# Varying a minibinder against ClpS

The binder covers a helical surface of ClpS, the ATP-dependent Clp protease adapter protein, here from Chloroflexota. The surface mixes aromatic and aliphatic side chains with polar and charged ones. All structures and binding outcomes below are computed predictions, and none is measured.

Target sequence: MSASDVWHETDTGRETGTDFDEAIEPRVKVFIHNDDVTPYDFVVIILQRFFGLNLLQAEHVTYIAHVSGRAYVTTLPKSEAEKRVGQAHFAAGLEGYPLTFTIEPE

Starting binder, 72 residues: SEEEIARLRQLPAEELIAVLVGMQLERNPAMDEAAVRRLEAQFRRFAEENPEGFRLIADFALERELERRARQ

On the target, the site includes Phe42, Ile45, Arg49 and Phe50, together with a helical stretch bearing Lys83, Gln87, Phe90, Ala91, Leu94 and Glu95. The binder meets it with helices 2, 3 and 4.

## 1. F60V

As a result of F60V, predicted affinity increases. In binder helix 4, Phe60 lies against the target's Phe42, Ile45, Ile46, Phe50 and Ala91, whereas Val60 keeps only Phe42 and Phe50. The binder's Arg64 gains a salt bridge to target Asp41. The smaller side chain may let the helix settle more comfortably, despite touching less. This variant becomes the best design so far.

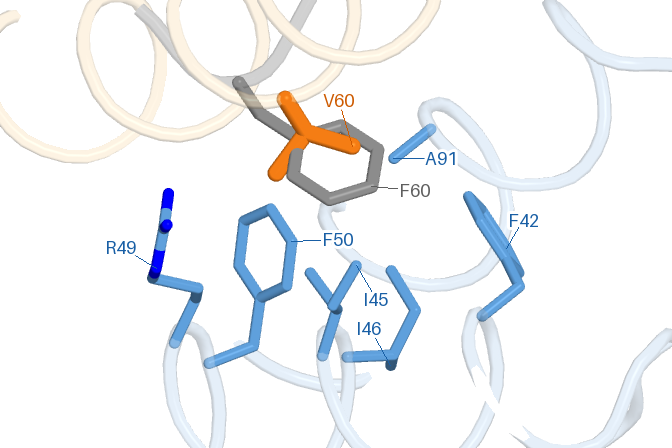
F60V near target Phe42, Ile45, Ile46 and Phe50, with the old side chain gray, the new one orange and target residues blue. Throughout, dashed lines are the polar contacts of just the one model drawn; a bond that most other predictions lack is treated as absent in the text.

## 2. R27Y, F43L, V60L

Against the best design so far, R27Y, F43L and V60L are predicted to make a far poorer binder. In helix 2, Tyr27 replaces neither arginine's hydrogen bond to the target's Leu94 backbone nor its salt bridge to Glu95. In helix 3, Leu43 keeps target Phe90 but loses Leu94, while Leu60 trades target Phe50 for Ile45. Any of these could contribute, and the variant is dropped.

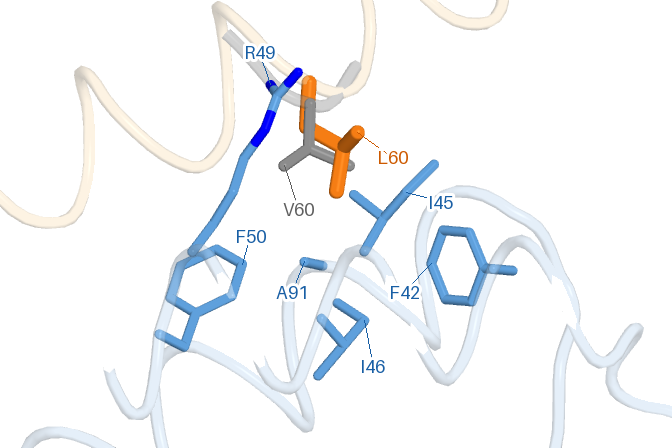
V60L near target Phe42, Ile45 and Phe50.

## 3. N50D, R64M

If the binder takes on N50D and R64M, its engagement with the target will likely be enhanced. The loop residue Asn50 only grazes target Lys83 and Gln87, whereas Asp50 rests against the lysine and hydrogen-bonds to the glutamine. In helix 4, Met64 gives up the salt bridge to target Asp41 but still contacts Phe42 and Glu95. The binder's Glu67 also no longer sits near the like-charged Asp41. Better polar pairing and less repulsion may both help. Both substitutions are carried forward.

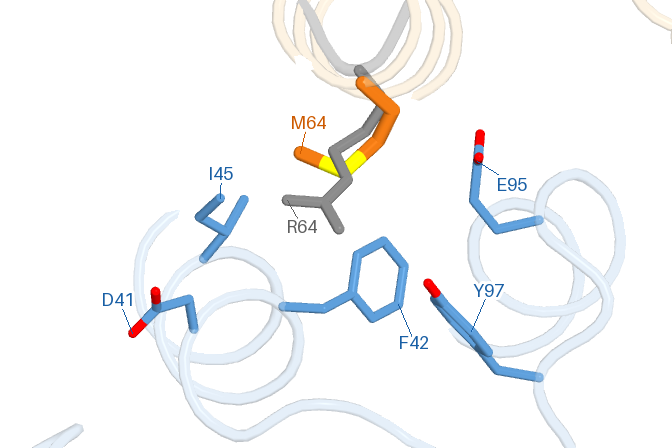
R64M near target Asp41, Phe42 and Glu95.

## 4. Q42R

With Q42R, predicted affinity roughly holds. Glutamine and arginine at this helix 3 position both lie against target Phe90, probably through their aliphatic stems, and the added charge finds no partner. The binder keeps Gln42.

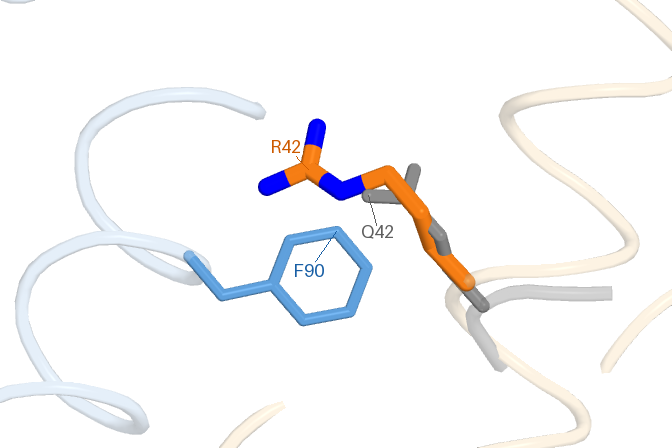
Q42R beside target Phe90.

## 5. L39W, L56I, A61L

Together, L39W, L56I and A61L are predicted to leave the binder much weaker. Position 39, in helix 3, switches from target Phe90 to Leu94. In helix 4, Ile56 adds target Arg49 to its Phe50 contact, and Leu61 presses on Glu95, which alanine only brushes. However, binder Arg27 loses its hydrogen bonds to the target's Leu94 and Glu95 backbone, and binder Asp50 leaves Lys83. The extra bulk may displace these polar contacts. None of the substitutions is kept.

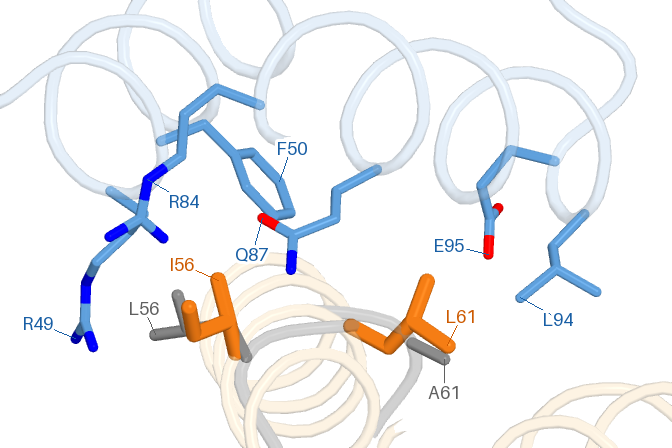
L56I and A61L near target Arg49, Phe50, Leu94 and Glu95.

## 6. L56M, R68I

With L56M and R68I, engagement will likely be severely impaired. Met56 touches target Phe50 just as leucine does, but Ile68, in helix 4, loses arginine's salt bridge to target Glu95 and finds no lasting replacement. Binder Arg27 also loses its hydrogen bond to the Glu95 backbone. Weaker anchoring there is a plausible cause, though the methionine may share responsibility. The pair is discarded.

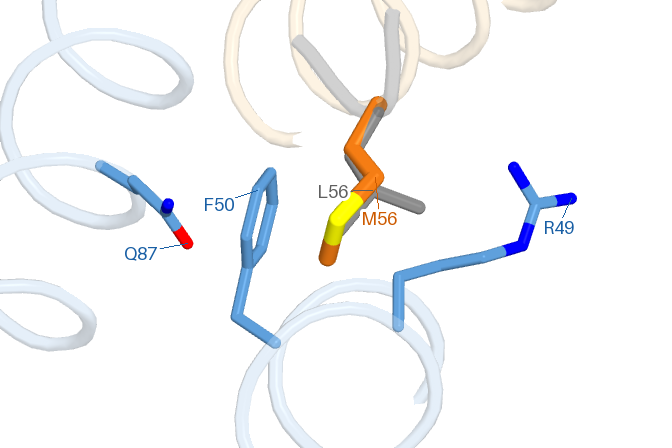
L56M near target Arg49, Phe50 and Gln87.

## 7. S1G, F46L, I57V

Following S1G, F46L and I57V, computed affinity rises. Neither serine nor glycine at the binder's N-terminus makes steady contact with the target. In helix 3, Leu46 keeps target Phe90 but releases Gln87. In helix 4, Val57 retains isoleucine's contacts with target Phe50, Gln87 and Phe90 and adds Ala91, while binder Leu39 slips off Phe90. Smaller hydrophobic side chains may fit more closely here, although their separate effects are unknown. All three enter the best design so far.

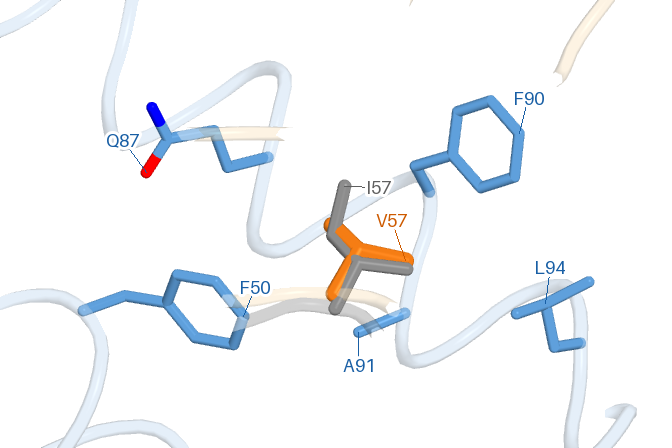
I57V among target Phe50, Gln87, Phe90 and Ala91.

## 8. E63F

E63F is predicted to leave binding essentially unchanged. This helix 4 position exchanges a salt bridge with target Arg49 for packing against Ile45. The hydrophobic contact may offset the lost charge pair, or the pair may contribute little. Glu63 stays.

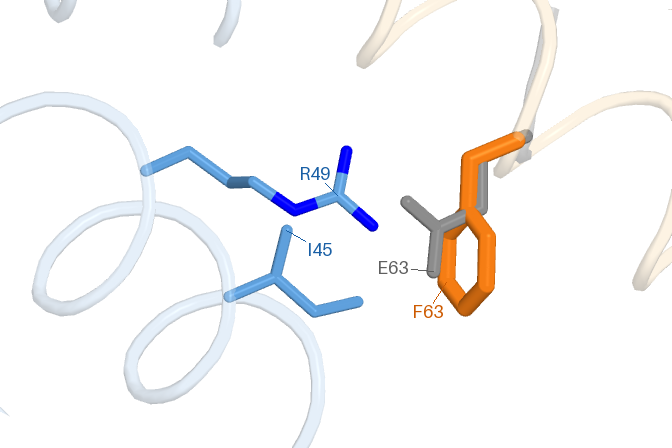
E63F beside target Ile45 and Arg49.

## 9. E63Q

If the binder takes on E63Q, its engagement will likely be preserved. Gln63 hydrogen-bonds to target Arg49 in place of the salt bridge, and the binder's Asp59 now pairs with that arginine. A neighbouring acid thus seems able to take over the role. The best design so far is unchanged.

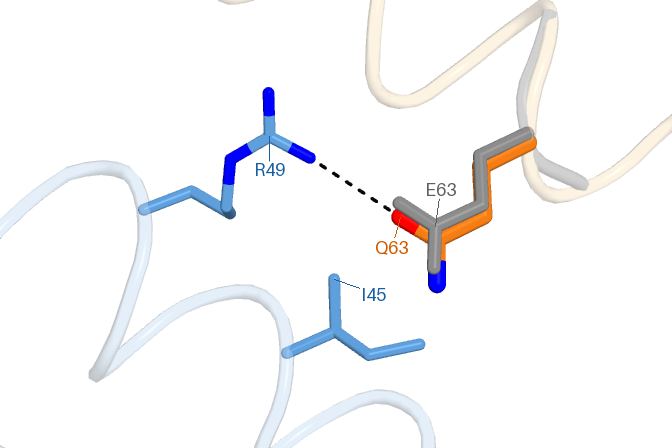
E63Q beside target Ile45 and Arg49.

## 10. V60R

As a result of V60R, predicted affinity falls sharply. In the best design so far, Val60 nestles against target Ile45, Arg49 and Phe50. The arginine variant cannot be placed reliably on the target, so its contacts are unknown. A long, positive side chain probably suits neither the hydrophobic patch nor the adjacent Arg49. Val60 is retained.

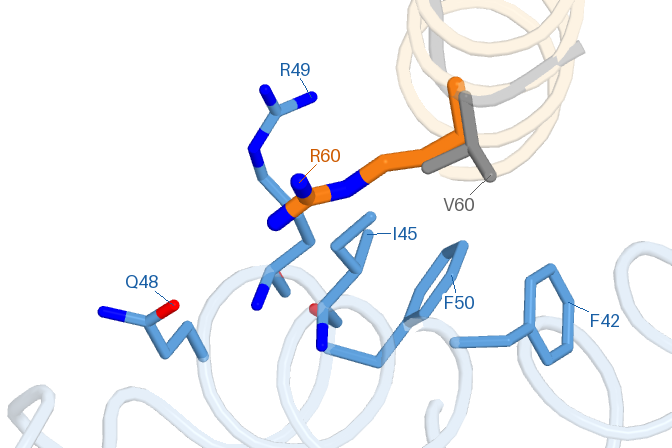
V60R laid onto the earlier design's pose, near target Phe42, Ile45, Arg49 and Phe50.

## 11. G53N, V60D

G53N and V60D are predicted to yield a far poorer binder, with no trustworthy model of the complex. Gly53, in helix 4, just skims target Gln87, so asparagine might crowd that spot. Asp60 would put a charge where valine meets target Ile45 and Phe50, a cost that nearby Arg49 may not repay. The two effects cannot be separated, and neither substitution is kept.

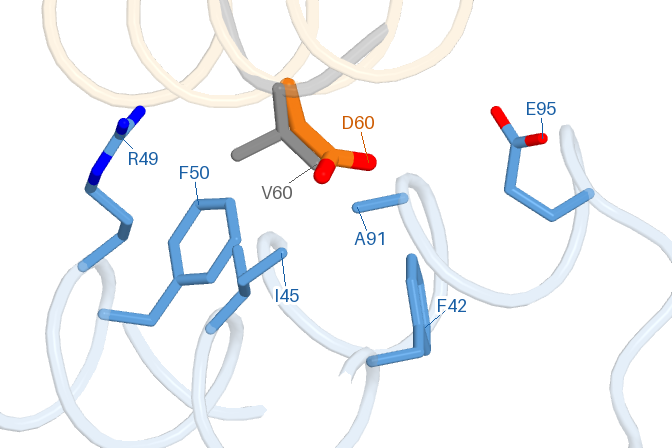
V60D laid onto the earlier design's pose, near target Ile45, Arg49 and Phe50.

## 12. L56Y

With L56Y, engagement will likely be impaired. Tyr56 still contacts target Phe50, as leucine does, but binder Val60 loses touch with target Ile45. The larger ring may shift helix 4 and loosen its neighbour's packing. Leu56 stays.

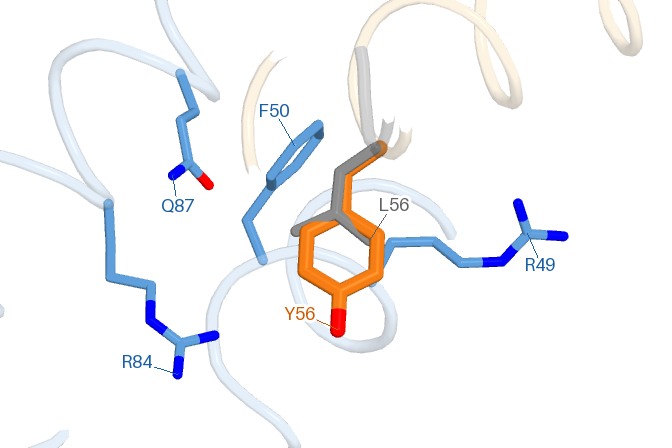
L56Y near target Arg49, Phe50 and Gln87.

## 13. R27N, V57S

After R27N and V57S, computed affinity drops steeply. Asn27, probably too short, loses arginine's links to the target's Leu94 backbone and Glu95. Ser57 keeps target Phe90 but gives up Phe50, Gln87 and Ala91. The binder's Gln24, Asp50 and Val60 also stop packing against Leu94, Lys83 and Arg49, respectively. A polar anchor and hydrophobic packing are lost together, so either could dominate. The variant is set aside.

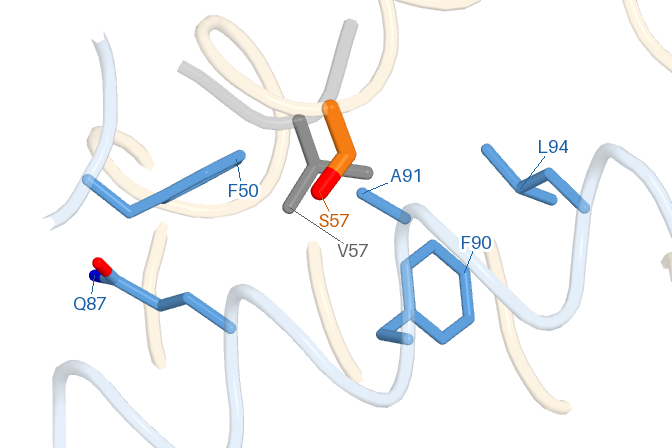
V57S among target Phe50, Gln87, Phe90 and Ala91.

## 14. Q42M, F43Y

Against the best design so far, Q42M and F43Y are predicted to weaken binding greatly. Met42 still meets target Phe90, and Tyr43 still meets Phe90 and Leu94, so the contacts do not explain the result. Burying the tyrosine hydroxyl is one possible cost. Neither change is adopted.

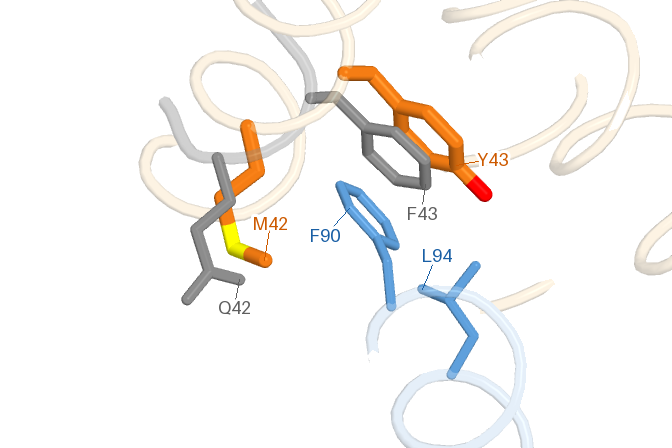
F43Y and Q42M beside target Phe90 and Leu94.

## 15. L39Q, E63K, R68A

If the binder takes on L39Q, E63K and R68A, engagement will likely suffer. Gln39, like leucine, only brushes target Leu94. Lys63 lies against target Ile45 but brings positive charge near Arg49, which now pairs with binder Asp59. Ala68 loses the salt bridge to target Glu95, and binder Gln24 stops packing against Leu94. Poorer charge matching is a reasonable explanation, and the set is dropped.

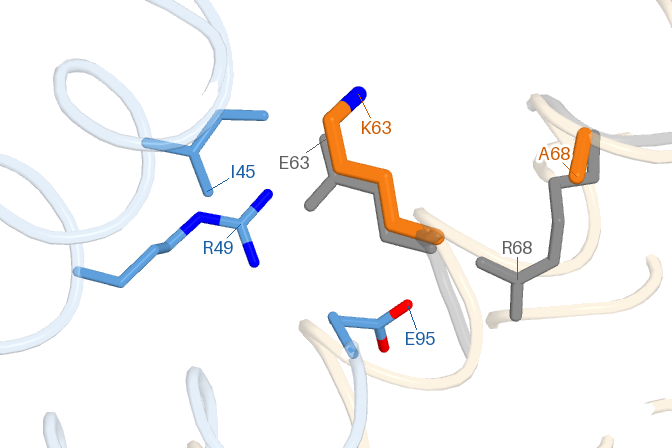
E63K and R68A near target Ile45, Arg49 and Glu95.

## 16. Q42W, D59E

With Q42W and D59E, predicted affinity decreases sharply, and the binder has no dependable placement. Beforehand, Gln42 rests on target Phe90, while Asp59, in helix 4, makes only glancing contact with target Arg49. Bulky tryptophan seems likelier to disrupt the fit than a slightly longer acid, but neither is tested alone. Both are left out.

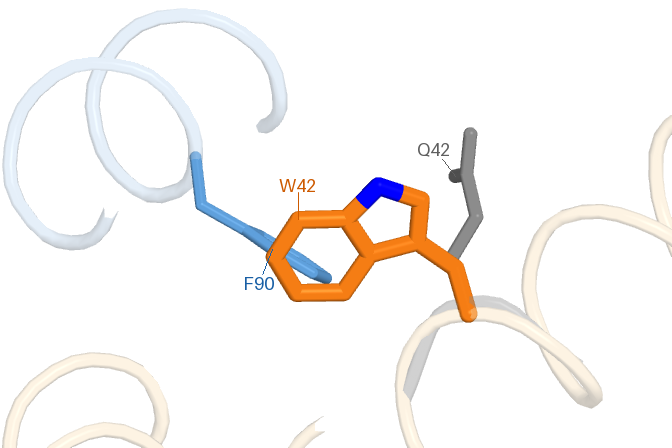
Q42W laid onto the earlier design's pose, beside target Phe90.

## What this target wants from a binder

The best design overall is variant 7, which carries S1G, F46L, N50D, I57V, F60V and R64M. It is predicted to bind far better than the starting design, through a confidently modelled interface.

Final binder: GEEEIARLRQLPAEELIAVLVGMQLERNPAMDEAAVRRLEAQFRRLAEEDPEGFRLVADVALEMELERRARQ

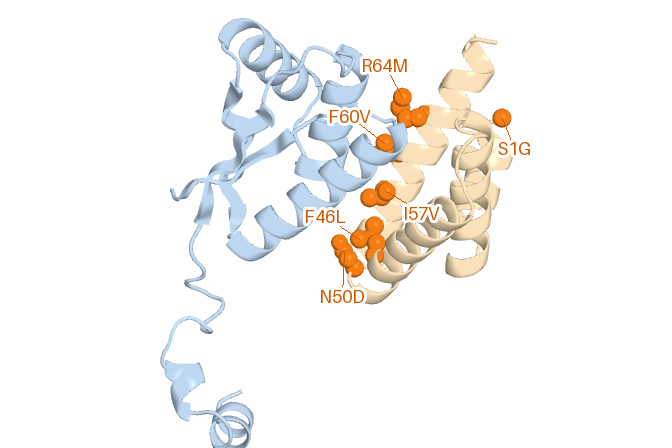
The final complex, with the target pale blue, the binder pale orange and side chains that differ from the start as orange spheres.

The predictions favor compact hydrophobic side chains along binder helix 4. Val60 sits against target Ile45, Arg49 and Phe50, and it is the only improvement isolated by a single substitution. Val57 spans target Phe50 to Ala91, Leu56 covers Phe50, and Met64 meets Phe42 and Glu95. From helix 3, Gln42, Phe43 and Leu46 cover target Phe90, with Phe43 also reaching Leu94.

Around this core, the favored designs keep polar anchors. Binder Gln24 and Arg27 hydrogen-bond to the target's Leu94 backbone, Arg27 and Arg68 pair with Glu95, and Asp50 meets Lys83 and Gln87. Every variant that replaces either arginine is predicted to bind worse, though each also carries other changes. Binder position 63 is more forgiving, accepting glutamate, glutamine or phenylalanine, and position 42 accepts arginine.

The predictions argue against charge at binder position 60 and a tyrosine at 56. With less certainty, because these changes come in combinations, they also disfavor serine at 57, lysine at 63, replacing Phe43, and tryptophan at 39 or 42.